Interviewer: The target is the molybdopterin synthase sulfur carrier subunit from a Vulcanimicrobiota bacterium: MRRISSDEAHGFPPDVWYMLEPNMKVTVRFFASHREATGCASYGADVPHGACAADVLSQLCETFPRLQPLAHNAAFAINQTQVAPASPLHDGDELAVLPPMAGG

The starting binder is a nanobody, numbered sequentially along its chain: QVQLVESGGGLVQAGGSLRLSCAASGFLSDDTLTRWYRQAPGKEREWVAAIDNSDGSTYYADSVKGRFTISRDNAKNTVYLQMNSLKPEDTAVYYCNVLDFIGGAFGKHYWGQGTQVTVSA

Computed backbone of the complex, before any changes:
Amino acid sequence: MRRISSDEAHGFPPDVWYMLEPNMKVTVRFFASHREATGCASYGADVPHGACAADVLSQLCETFPRLQPLAHNAAFAINQTQVAPASPLHDGDELAVLPPMAGG
Amino acid sequence: QVQLVESGGGLVQAGGSLRLSCAASGFLSDDTLTRWYRQAPGKEREWVAAIDNSDGSTYYADSVKGRFTISRDNAKNTVYLQMNSLKPEDTAVYYCNVLDFIGGAFGKHYWGQGTQVTVSA
């Protein structure tokens, strides 16, 4: 009898696979409805190298499911500078998850 | 549906060079992030490099900075990884990942099946 199935040898679906060993620490800041959805203003996240702001938010939605309906138009800042969702994080960075641009 | 095909892998002596290609077929928006990952035998998959299609910004892991260059040929919808000064520790299967932001901040991920790079001492 085989002790490991072929699907265990290949592991997980492709979109889970990029979430490798977490080897960076980032501080995530939540505001407004995002703060209400998470119940916290600040959260320490462990993420793999190469993660972008969008990846971190995707991971956070697994931890805080109430974020999921709010995530589609989130804006981001890294170390108080507004960035694109594709912008990479580095160890020790602060990621702010912001509501969409107000004004309208 | 999107398919990614990596190519350009092979066997090379330490100090040599290879250029990997990641060619996309199917529909991708103009707002994409292409990343290279690699996985050596018995190790976890690790990030290597990224290029943001929207503005051409490039990013590298510390272990490859100065040796590898990621670039994009817009006409061919292909991303390249030029790997110079190769070392035995660069031996791995190299995977292309595309994150397409068409669906908003989450985006949608696509993965290729990988190309083998082997660097002999």
């Amino acid at each position: 009898m085989r002790r490991i199935s072929s699907d265990e040898a290949h592991g997980f679906p492709p979109d889970v696979w990029y979430m490798l060993e977490p080897n960076m620490k980032v501080t995530v800041r939540f505001f407004a409805s995002h703060r209400e959805a998470t119940g916290c203003a600040s959260y320490g996240a462990d993420v793999p190298h190469g993660a972008c702001a969008a990846d971190v938010l995707s991971q956070l939605c697994e931890t805080f499911p109430r974020l999921q309906p709010l995530a589609h138009n989130a804006a981001f800042a890294i170390n108080q500078t507004q960035v694109a969702p594709a912008s990479p994080l580095h160890d020790g960075d602060e990621l702010a998850v912001l509501p969409p641009m107000a004004g309208g | 549906q999107v398919q990614l095909v990596e190519s350009g892998g092979g066997l090379v002596q330490a100090g040599g060079s290879l250029r990997l290609s990641c060619a996309a077929s199917g529909f991708l928006s103009d707002d994409t992030l292409t990343r290279w990952y690699r996985q050596a035998p018995g190790k976890e998959r690790e990030w290597v490099a990224a290029i943001d299609n929207s503005d051409g910004s490039t990013y590298y892991a510390d272990s490859v900075k100065g040796r590898f260059t990621i670039s994009r040929d817009n006409a061919k919808n292909t991303v390249y990884l030029q790997m110079n000064s190769l070392k035995p520790e660069d031996t791995a299967v190299y995977y292309c990942n595309v994150l397409d932001f068409i669906g908003g901040a989450f985006g949608k991920h696509y993965w290729g099946q990988g190309t083998q790079v082997t660097v002999s001492a």

Where do they meet?

Designer: The binder's CDR1 Arg35 forms a salt bridge with the target's helical Asp55, which also hydrogen-bonds to CDR3 His109. Nearby target loops meet CDR1 Leu33, framework Trp47, CDR2 Tyr59 and CDR3 Phe101. All structures and binding effects here are computed, not measured.

Interviewer: What do Y59F and G104M do?

Designer: The variant scores below the start. Tyr59, resting on target Pro88, loses its hydroxyl, while CDR3 Gly104 gains bulk beside target His72. No reliable pose emerges to separate their effects.

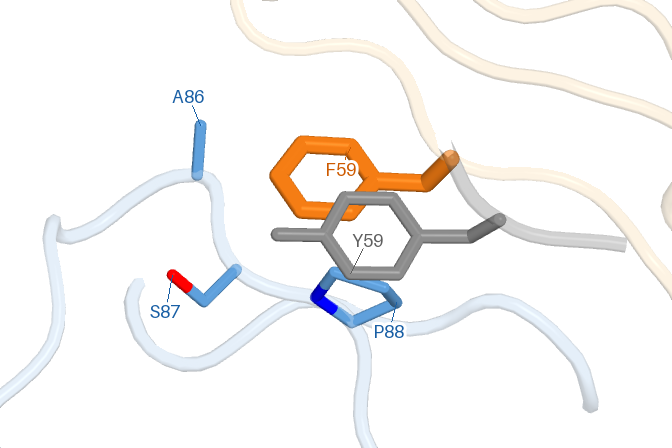
Y59F near target Ala86, Ser87 and Pro88, with the old side chain gray, the new orange and the target blue. Throughout, dashed lines are the polar contacts of just the one model drawn; the text goes by what most predictions agree on, which may be fewer bonds.

Interviewer: And R35H with H109L?

Designer: They are strongly disfavored by the calculation. Both partners of target Asp55 change, and the placement becomes uncertain. Histidine is shorter than arginine and usually neutral, and leucine's side chain cannot hydrogen-bond, so the carboxylate probably goes unsatisfied.

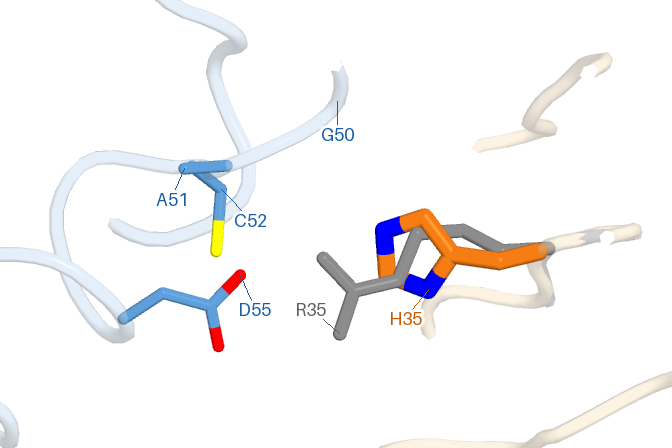
R35H overlaid on the earlier pose, near target Gly50 and Asp55.

Interviewer: How about R35K, Y59S and F106Y?

Designer: This scores far below the start, with no dependable pose. Lysine keeps the charge but may not bridge target Asp55 and the Gly50 backbone as arginine does. Serine also offers target Pro88 less surface, and tyrosine adds a hydroxyl near target Cys61.

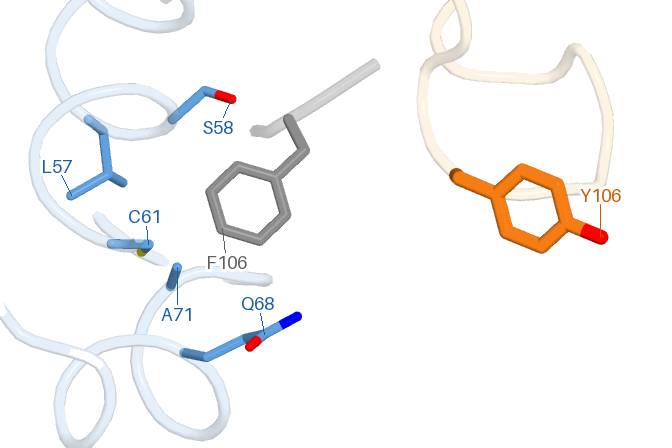
F106Y overlaid on the earlier pose, near target Ser58, Cys61, Gln68 and Ala71.

Interviewer: G107P alone?

Designer: It is predicted to weaken binding greatly. Gly107 has no lasting target contact, and the variant cannot be placed reliably. Proline may restrict this version of CDR3 to an unsuitable shape.

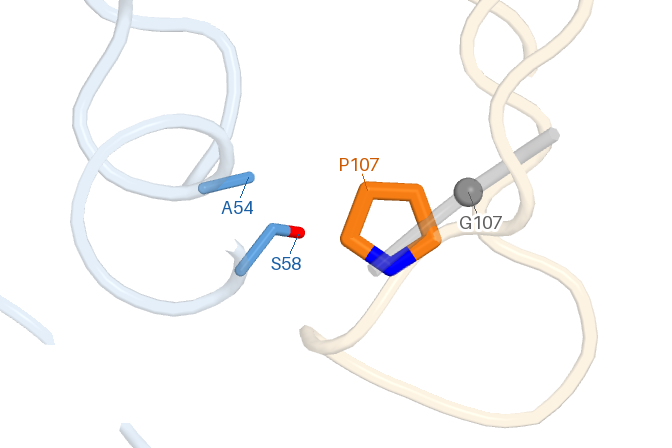
G107P near target Ala54 and Ser58.

Interviewer: What about L33M, D52L and H109M?

Designer: The calculation strongly disfavors them. Leu33 lies against target Cys52 and Ala86, and binder Asp52 against that same alanine. Those fits may suffer, and methionine cannot replace histidine's hydrogen bond to target Asp55, though the new geometry is uncertain.

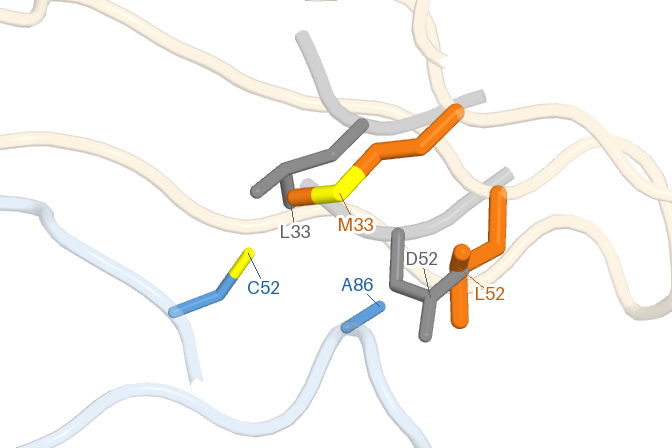
L33M and D52L near target Cys52 and Ala86.

Interviewer: S54R, Y59R and F106V?

Designer: These are predicted to strengthen binding, and become the baseline for further mutations. Phe106 spans target Ser58, Cys61, Gln68 and Ala71; valine keeps only Ala71, while binder Ala105 gains target Ala74. The smaller residue may let CDR3 settle differently. In CDR2, Arg59 still meets target Pro88 and Arg54 makes no lasting contact. No mutation can take sole credit.

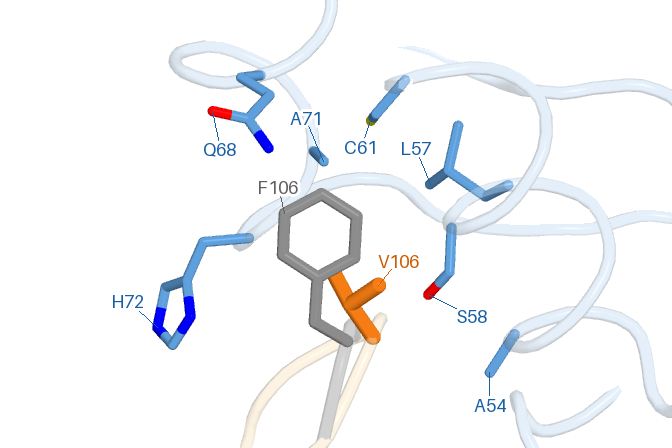
F106V near target Ser58, Cys61, Gln68 and Ala71.

Interviewer: What follows from L99G and G103D?

Designer: The pair scores far below the baseline. CDR3 Leu99 loses its light touch on target Cys52, Ala54 and Asp55, the binder shifts, and its Ala105 leaves target Ala74. Leucine may support the loop, or aspartate may fit poorly beside target His72.

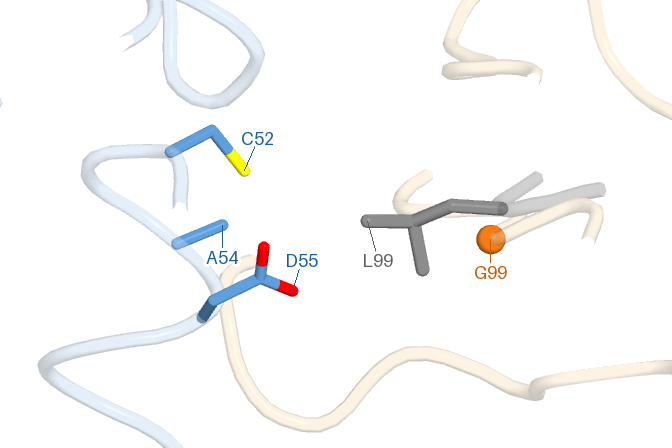
L99G near target Cys52, Ala54 and Asp55.

Interviewer: And the reversion R59Y?

Designer: It is predicted to be harmful, so arginine contributes in this background. Both side chains lie against target Pro88, and the contacts do not explain the difference.

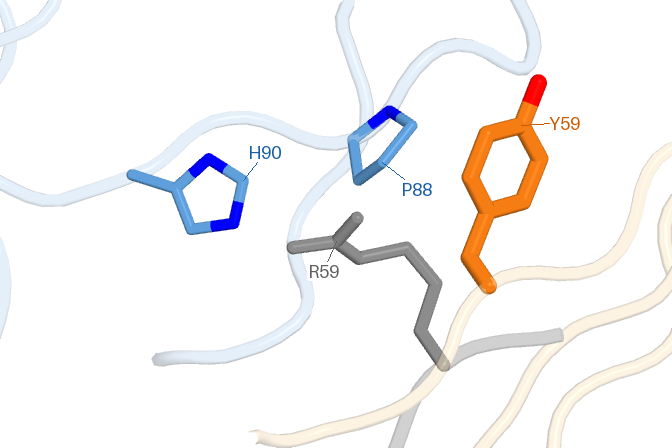
R59Y near target Pro88 and His90.

Interviewer: D52W, R59A and K108R?

Designer: They score far below the baseline. Trp52 gains packing across target Ala84, Pro85 and Ala86, but the binder shifts, Ala59 misses target Pro88 and Ala105 loses target Ala74. Arg108 makes no lasting contact. The new packing apparently fails to offset the losses.

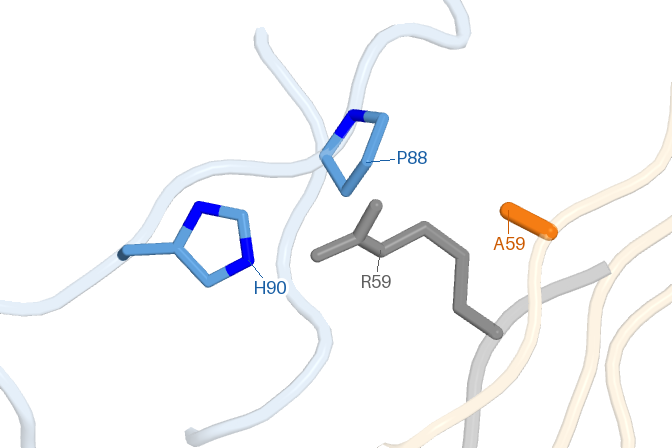
R59A near target Pro88 and His90.

Interviewer: What about G107P with H109R?

Designer: The pair is favored by the calculation and joins the baseline. His109 by now only grazes target Asp55, whereas arginine forms a salt bridge with it, and Pro107 gains packing against target Ala54. Since proline alone is disfavored in the starting design, its effect probably depends on neighbors such as Val106 or Arg109.

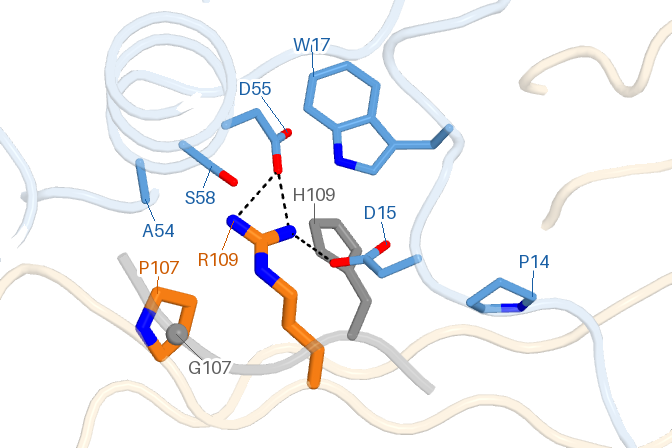
H109R and G107P near target Trp17, Ala54, Asp55 and Ser58.

Interviewer: L33I, R54P and G104D?

Designer: Together they are predicted to be very harmful, leaving no trustworthy pose. Isoleucine's branching may fit target Cys52 and Ala86 poorly, proline may distort CDR2, and aspartate puts charge beside target His72 and Pro85.

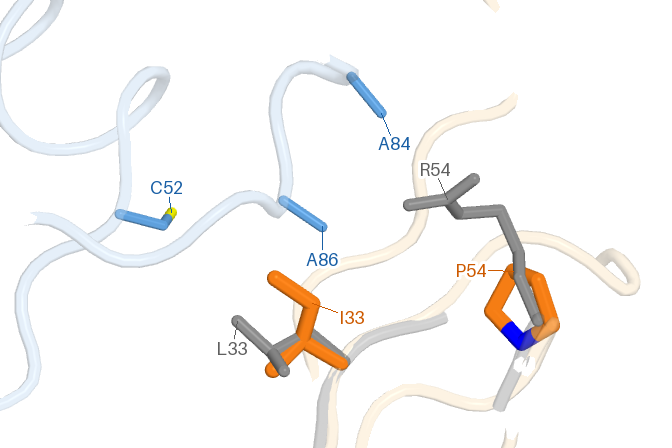
L33I and R54P overlaid on the earlier pose, near target Cys52, Ala84 and Ala86.

Interviewer: How do R35S, A105Y and V106P fare?

Designer: They score far below the baseline, with uncertain placement. In the baseline, Ala105 nestles against target Ala74 and Phe76 and makes a backbone-to-backbone hydrogen bond with target His72. Tyrosine could crowd that spot and proline bend it, while serine is probably too short to reach target Asp55.

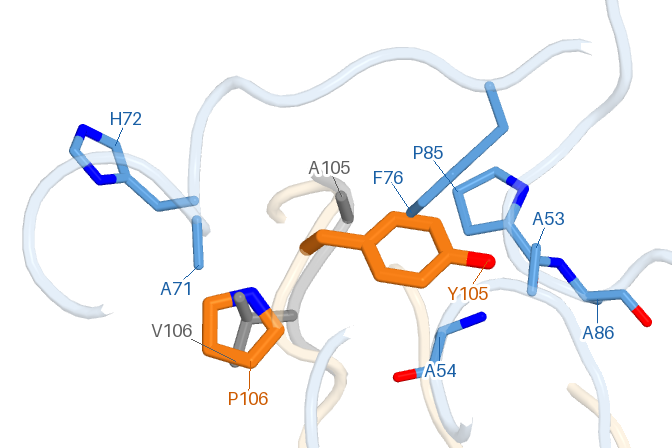
A105Y and V106P overlaid on the earlier pose, near target Ala71, His72 and Phe76.

Interviewer: R35K with F101L?

Designer: Predicted binding weakens sharply, and no reliable pose remains. Phe101 covers target Ala54, Pro85 and Ala86, a nonpolar patch that leucine may underfill. Lysine lacks arginine's forked hydrogen-bonding group, so either mutation could be responsible.

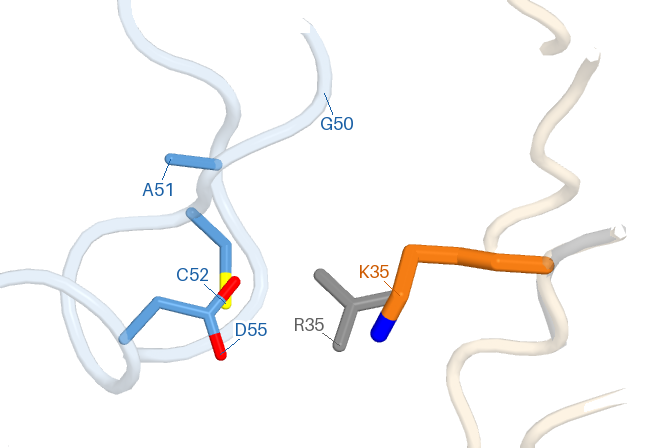
R35K overlaid on the earlier pose, near target Gly50 and Asp55.

Interviewer: R59Y with V106L?

Designer: The pair is predicted to be harmless but no better, so the baseline stays. Tyr59 keeps target Pro88, and Leu106 trades target His72 for Leu57. As the pose shifts, Arg109 gains a hydrogen bond to target Ser58. Gains and losses may cancel.

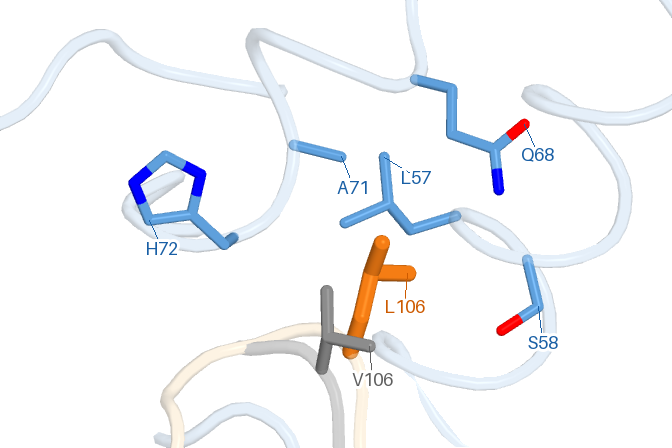
V106L near target Leu57, Ala71 and His72.

Interviewer: And R54Y with L99V?

Designer: The calculation strongly disfavors them. Arg54 only brushes target Ala84, as Leu99 does target Cys52 and Asp55, and the variant has no dependable pose, so contacts explain little. Leu99 may again matter for loop shape.

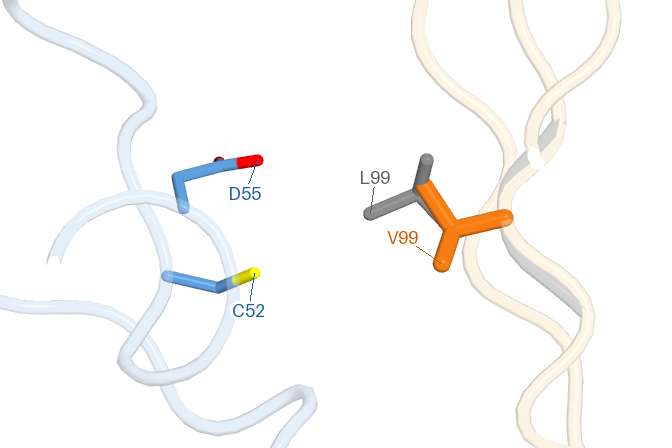
L99V overlaid on the earlier pose, near target Cys52 and Asp55.

Interviewer: K108N alone?

Designer: It is predicted to be helpful and is carried forward. The pose shifts, but neither lysine nor asparagine steadily touches the target, so the effect may be indirect, through CDR3 shape or charge.

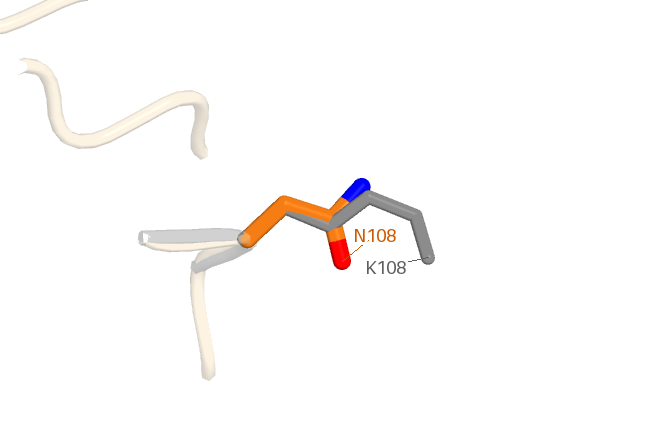
K108N, with the old binder overlaid on the new pose.

Interviewer: R59Y, P107G and R109K?

Designer: This variant scores far below the baseline. Tyr59 keeps target Pro88 and Lys109 still pairs with target Asp55, but Gly107 loses target Ala54. The binder shifts, and its Arg35 loses the hydrogen bond to target Gly50. Keeping the charge seems insufficient, perhaps because the loop is looser.

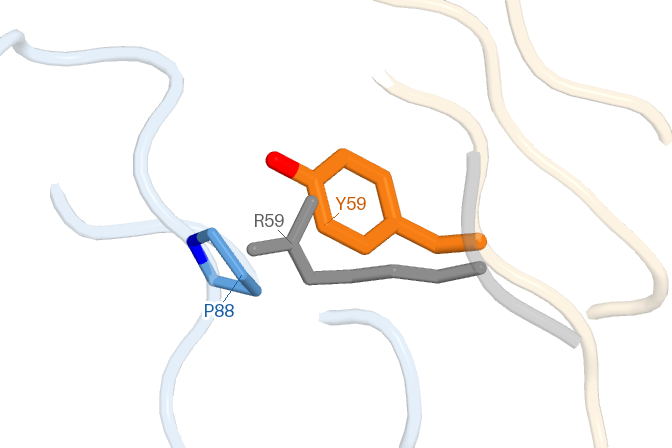
R59Y beside target Pro88.

Interviewer: Which design is best overall?

Designer: The one carrying S54R, Y59R, F106V, G107P, K108N and H109R. It scores far above the start, with a confidently predicted interface: QVQLVESGGGLVQAGGSLRLSCAASGFLSDDTLTRWYRQAPGKEREWVAAIDNRDGSTRYADSVKGRFTISRDNAKNTVYLQMNSLKPEDTAVYYCNVLDFIGGAVPNRYWGQGTQVTVSA

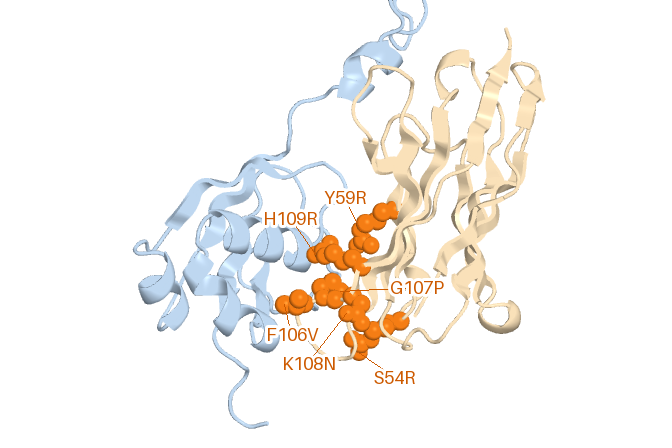
The final complex, with the target pale blue, the binder pale orange and the changed side chains as orange spheres.

Interviewer: What does this target want from a binder?

Designer: The predictions favor arginines at binder positions 35 and 109 around target Asp55, with Arg35 also holding the target's Gly50 backbone. They favor keeping nonpolar cover nearby: Leu33 on target Cys52 and Ala86, Phe101 on target Ala54, Pro85 and Ala86, and Arg59 lying against target Pro88. Trp47 covers target His49 and Gly50, though it is never varied.

In CDR3, they favor a compact run of Ala105, Val106 and Pro107 against target Ala74, His72, Ala71 and Ala54, followed by Asn108; the proline is favored only in that company. They argue against replacing Arg35, shrinking Leu99 or enlarging Gly103 and Gly104, although each of those warnings comes from mutations made in combination.